User: How can a nanobody grip a site where greasy helix side chains lie among glutamates and flexible loops? The target is an ArsR/SmtB family transcription factor from Bacillales.

Target: MNENIAKIASLISDTSRATILVHLMDGRAHPATKLAHVAKIKPQTASFHLNKLYEAQIVEVEKHGRHRYYKLTNHELAESLEKLLYIAPCEPIRSFKQAKANKKIQY

Starting nanobody: QVKLEESGGGLVQAGGSLRLSCAASGRTDGIYLYGWFRQTPGKERELVAAIFWSSGRTHYADSVKGRFTISRDNAKSTVYLQMNSLKPEDTAVYYCAARDVSTGLSYWGPGTQVTVSS

Backbone model:
Amino acid sequence: MNENIAKIASLISDTSRATILVHLMDGRAHPATKLAHVAKIKPQTASFHLNKLYEAQIVEVEKHGRHRYYKLTNHELAESLEKLLYIAPCEPIRSFKQAKANKKIQY
Amino acid sequence: QVKLEESGGGLVQAGGSLRLSCAASGRTDGIYLYGWFRQTPGKERELVAAIFWSSGRTHYADSVKGRFTISRDNAKSTVYLQMNSLKPEDTAVYYCAARDVSTGLSYWGPGTQVTVSS
Repeated sequence: MNENIAKIASLISDTSRATILVHLMDGRAHPATKLAHVAKIKPQTASFHLNKLYEAQIVEVEKHGRHRYYKLTNHELAESLEKLLYIAPCEPIRSFKQAKANKKIQY
Repeated sequence: QVKLEESGGGLVQAGGSLRLSCAASGRTDGIYLYGWFRQTPGKERELVAAIFWSSGRTHYADSVKGRFTISRDNAKSTVYLQMNSLKPEDTAVYYCAARDVSTGLSYWGPGTQVTVSS
């Protein structure tokens, strides 16, 4: 249990892997090339991240000829990740104008 | 950078309807959650509705359930809030917000006024 929690947290702590996971939350299978594009990383780097997720049983792989498609293993995982993302703290930036005004007001 | 711009606010009589739009532009690939918040003077912003971009799953404040509907248009990078059966208590500035997993930042629009007259 505790090792599983630490493993899951480690997997989502990388921003490229987190971006990939966010795009998999529609429950559909996506080609590795699309996931690399949305995460703005090279295909080799995307393959590395997807393999880490596959080895951890976070994603499944479907092969269609030479192409690999990835999806989340189950919907409970997707819901759990969404709940984590929902409660996760984020730095508040309202707009470019508002962010500049907030900086001046603080100091 | 992500820019959010709300539209569709205005004055409406109680019982009426309004539809708010939030257009997102810039680097939106990391946005996983959009929300509508509202604020009255002297109070903290409160969540009205939220939608997860990829799954389409939604959340609503109890005070608006059954009256408001959040939705999205993936092709236009636009989020909507359909507000029906409006009450004077719904009078507020409504803000669109977005959360980005890649930057760890939340982005906010400048807000749009909704005024519901009794």

Advisor: It has to cover nonpolar surface while giving any polar groups it buries a partner. Structures and outcomes here are computed, with binding judged from models of the complex rather than measured. Numbering is sequential along each chain, not an antibody scheme.

User: What does F52T/S102D do to the nanobody? In CDR2, Phe52 rests on the target's Glu82 and Tyr86, while Ser102 in CDR3 grazes Thr15 and Thr19.

Advisor: It scores far below the start, with no reliable binding arrangement. Losing the ring may uncover the helix, but the two replacements cannot be judged separately.

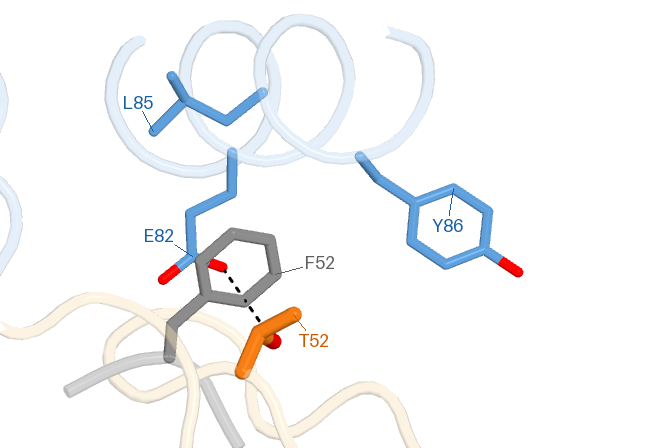
F52T near the target's Glu82, Leu85 and Tyr86, with the old side chain gray, the new orange and target residues blue. These views use one predicted model apiece and draw its polar contacts as dashes; the text goes by what most predictions agree on, which may be fewer bonds.

User: And F52K/S55F? Ser55, also in CDR2, hydrogen-bonds to the target's Glu82.

Advisor: This is predicted to diminish binding sharply, and the model cannot place the nanobody confidently. Giving up both a ring and a hydroxyl beside Glu82 may be too much.

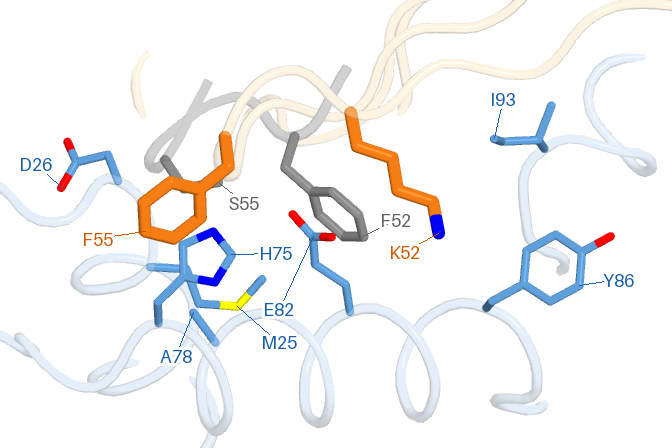
F52K/S55F with target residues including Met25, Glu82 and Tyr86.

User: What about G30N in CDR1, where glycine has no lasting contact?

Advisor: It is predicted to boost binding and becomes the best design so far. Asn30 hydrogen-bonds to the target's His23 and Val38 backbone, which probably outweighs the lost salt bridge between the nanobody's Asp29 and the target's Lys40.

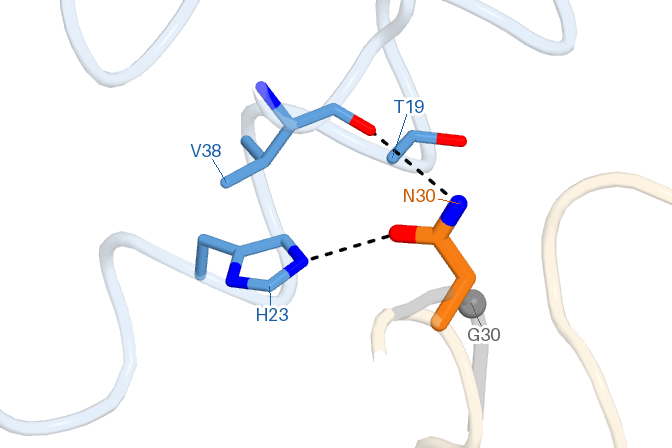
G30N with the target's Thr19, His23 and Val38.

User: Building on that, how does F52W/H59Y fare? Both original CDR2 rings lie against the target's Tyr86.

Advisor: The pair is expected to hurt badly, leaving no trustworthy complex. Two larger rings may crowd Tyr86, though either could be responsible.

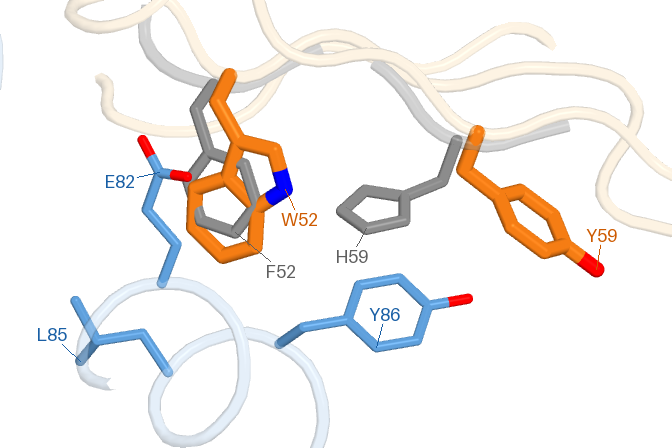
F52W/H59Y with the target's Glu82, Leu85 and Tyr86.

User: Next is R99S. In CDR3, Arg99 hydrogen-bonds to the target's backbone at Leu85 and Ala88 and leans on Cys90.

Advisor: This variant scores below the best design so far. Ser99 makes no steady contact, the nanobody shifts, and its Tyr32 and Leu33 lose contacts too. Serine is presumably too short to reach those carbonyls.

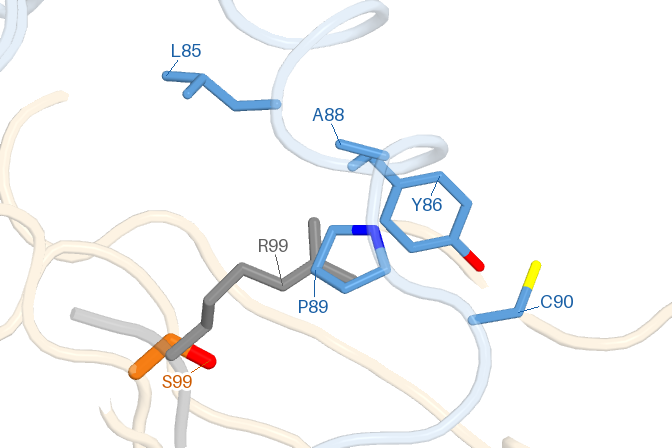
R99S with target residues including Leu85, Ala88 and Cys90.

User: Consider L105K/S106T in CDR3. Leu105 touches the target's Ile93, and Ser106 pairs backbone to backbone with Glu91 and Ile93.

Advisor: The pair is predicted to be harmless, without gain, and is not kept. The nanobody moves, with Lys105 just brushing Glu91 and Thr106 brushing Cys90. The contacts don't explain why losing the pairing costs nothing.

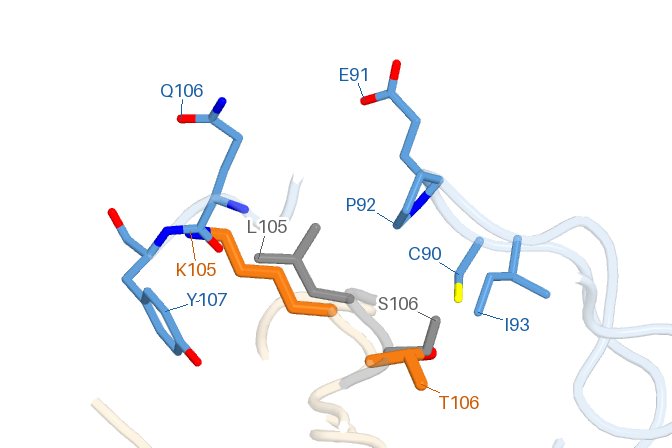
L105K/S106T with target residues including Cys90, Glu91 and Ile93.

User: What of D29S in CDR1? The Asp29 backbone hydrogen-bonds to the target's His23.

Advisor: Predicted binding is about unchanged, so aspartate stays. Ser29 keeps the bond, as suits a contact that needs only the main chain.

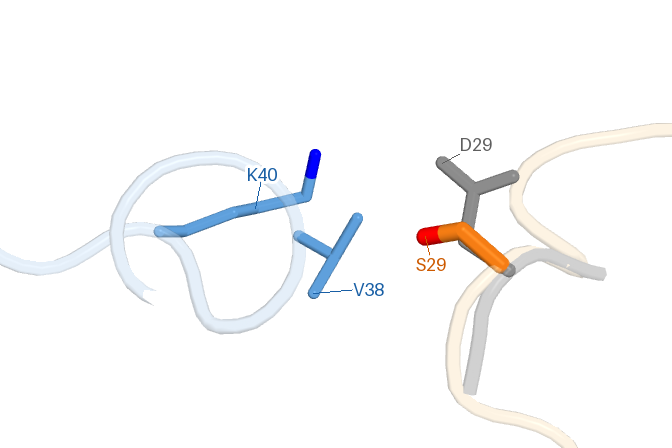
D29S with the target's Val38 and Lys40.

User: And S54I in CDR2? Ser54 hydrogen-bonds to the target's Val22 backbone and touches Met25 and Asp26.

Advisor: It scores level with the best design so far and is set aside. Ile54 nestles against all three residues, perhaps just repaying the lost hydrogen bond.

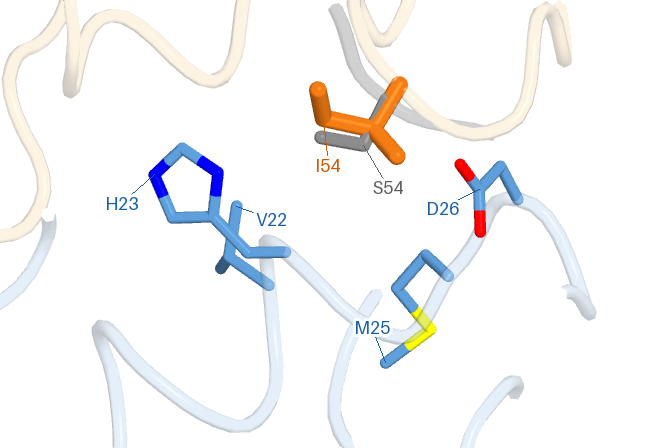
S54I with the target's Val22, His23, Met25 and Asp26.

User: How about G104I? This CDR3 glycine forms a backbone hydrogen bond with the target's Glu91.

Advisor: The replacement is predicted to be harmful. Ile104 finds no stable partner, and the nanobody's Asn30 loses both hydrogen bonds, although the Asp29 salt bridge returns. The loop may need glycine's flexibility.

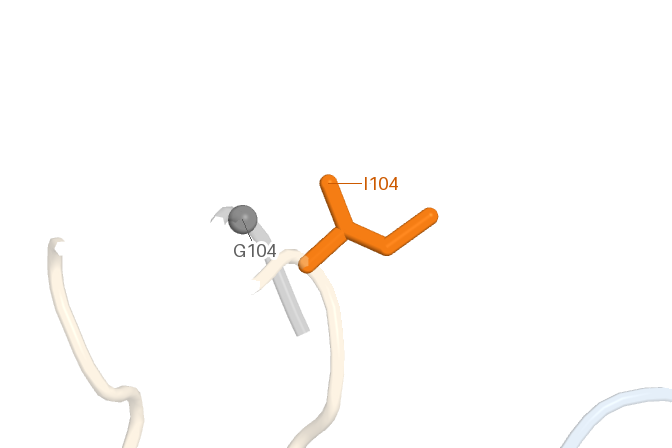
G104I, with no target residue close enough to be drawn.

User: What does S106T do alone, given serine's backbone pairing with the target's Glu91 and Ile93?

Advisor: It is expected to hurt. Thr106 loses the pairing, and the nanobody's Leu105 and Tyr107 leave the target's Ile93. Branching next to the backbone may obstruct the close approach of the two chains.

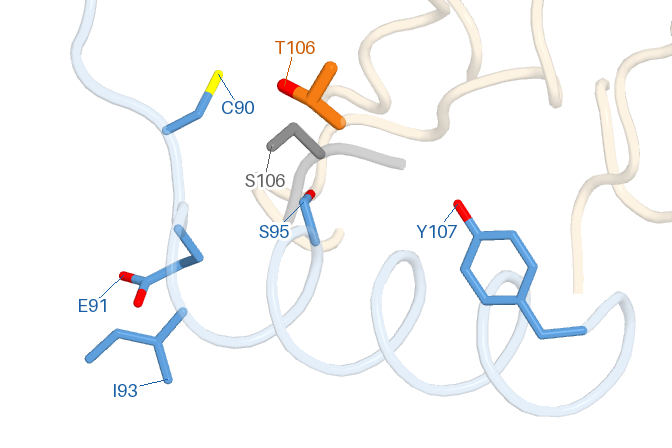
S106T with target residues including Cys90, Glu91 and Ile93.

User: Then V101I/S106G? In CDR3, Val101 sits on the target's Ala18, Thr19 and Val22, while Ser106 provides that same pairing.

Advisor: Together they are predicted to be helpful, giving a new best design so far. Ile101 keeps those contacts and also reaches Leu85, while Gly106 preserves the pairing. Fuller nonpolar packing is a plausible cause, but neither replacement is tested alone.

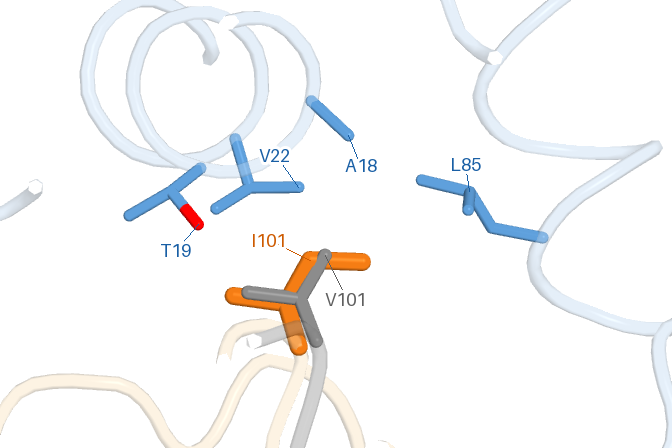
V101I with the target's Ala18, Thr19, Val22 and Leu85.

User: From there, what about N30G/G106T? Asn30 bonds to the target's His23 and Val38, and Gly106 to Glu91 and Ile93.

Advisor: Binding is predicted to diminish. The nanobody shifts and all those bonds go, leaving Thr106 against Cys90. Both losses probably matter, since glycine at 30 and threonine at 106 each fare worse in the single comparisons.

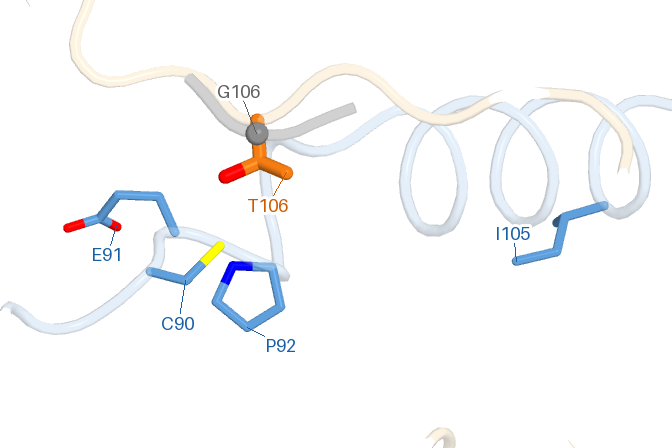
G106T with target residues including Cys90, Glu91 and Pro92.

User: And F52K by itself, replacing the ring on the target's Glu82 and Tyr86?

Advisor: It scores far below the best design so far, with no dependable placement. Although lysine could complement Glu82, this spot seems to need a flat, nonpolar face.

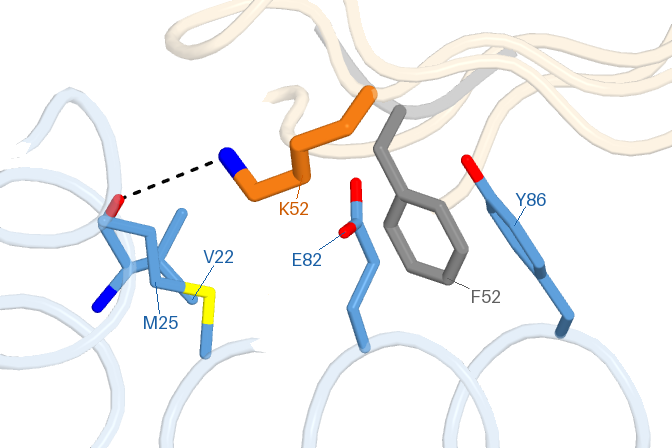
F52K with the target's Val22, Met25, Glu82 and Tyr86.

User: What happens with R99L/L105F? Arg99 bonds to the target's backbone at Leu85, Tyr86 and Ala88, and Leu105 lies on Glu91 and Ile93.

Advisor: The pair is predicted to be very harmful. The nanobody shifts, Leu99 lands on Pro92 and Phe96, Phe105 only skims Asn102, and Gly106 loses its pairing. Leucine's side chain cannot donate hydrogen bonds, which may contribute.

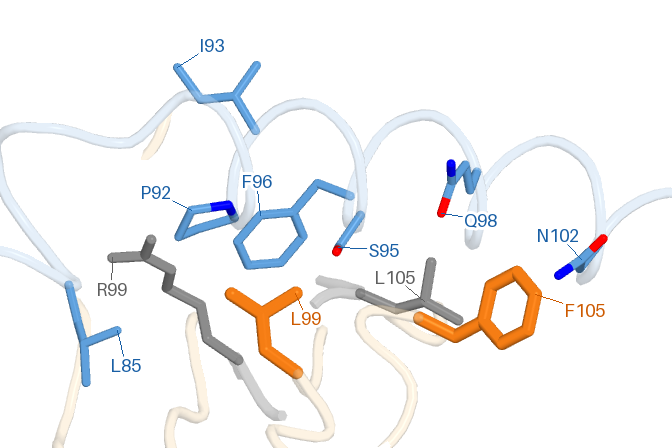
R99L/L105F with target residues including Pro92, Phe96 and Asn102.

User: How does S54F fare? Ser54 now bonds to the target's Val22 backbone and touches Met25.

Advisor: It is expected to help and becomes the best design so far. Phe54 covers Val22, His23 and Met25, though the nanobody shifts and its Arg99 and Leu105 give up some contacts. A broad ring may cover this patch better than isoleucine does.

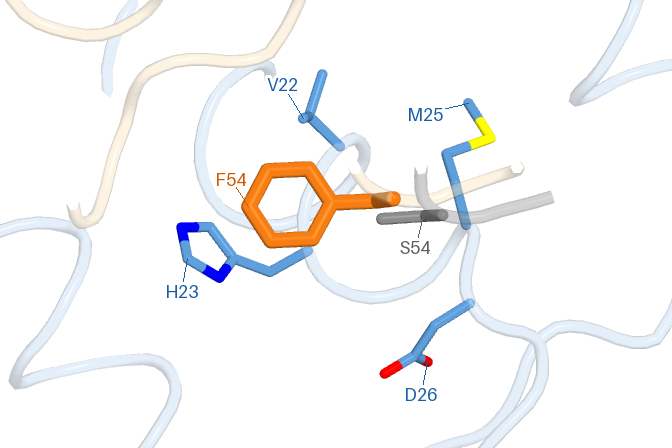
S54F with the target's Val22, His23, Met25 and Asp26.

User: And S55Y/A98Y? Ser55 touches the target's Met25 and bonds to Glu82, while Ala98 in CDR3 has no regular partner.

Advisor: This is predicted to diminish binding greatly, and no confident complex emerges. Either tyrosine may be too bulky for its place.

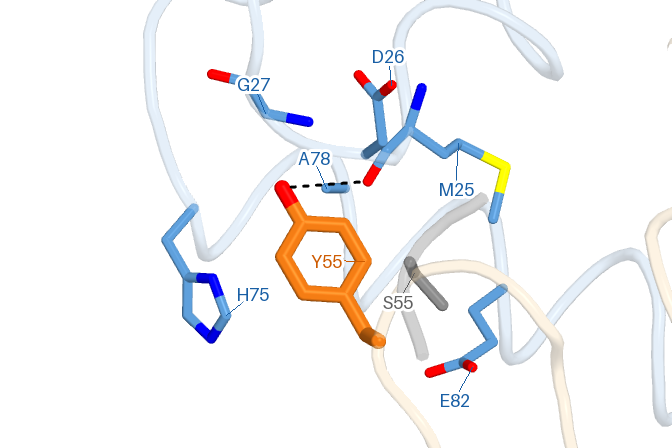
S55Y with target residues including Met25, Asp26 and Glu82.

User: Which design comes out best, and what does this target want?

Advisor: The best carries G30N/S54F/V101I/S106G and scores far above the start, with a confidently predicted interface.

Final nanobody: QVKLEESGGGLVQAGGSLRLSCAASGRTDNIYLYGWFRQTPGKERELVAAIFWFSGRTHYADSVKGRFTISRDNAKSTVYLQMNSLKPEDTAVYYCAARDISTGLGYWGPGTQVTVSS

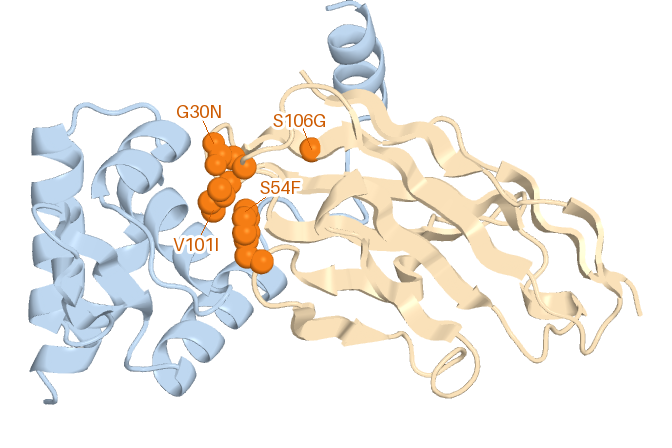
The final complex, with the target pale blue, the nanobody pale orange and changed side chains as orange spheres.

The predictions favor nonpolar cover over the target's helices: Phe52 on Glu82 and Tyr86, Phe54 on Val22, His23 and Met25, and Ile101 between Ala18, Thr19, Val22 and Leu85. Around this core, they favor the nanobody's Asn30 bonding to His23 and Val38, and its small Ser55 bonding to Glu82. The nanobody's Arg57 forms salt bridges with Glu79 and Glu82, and its Trp108 rests on Ile93 and Phe96, though neither is varied.

They also favor keeping the nanobody's Arg99, Gly104 and a glycine or serine at 106, although these make no steady contacts in the final model. They disfavor lysine at 52, serine at 99, isoleucine at 104 and generally threonine at 106. Other replacements of Phe52, and rings at 55, also look risky, but that evidence comes only from paired changes.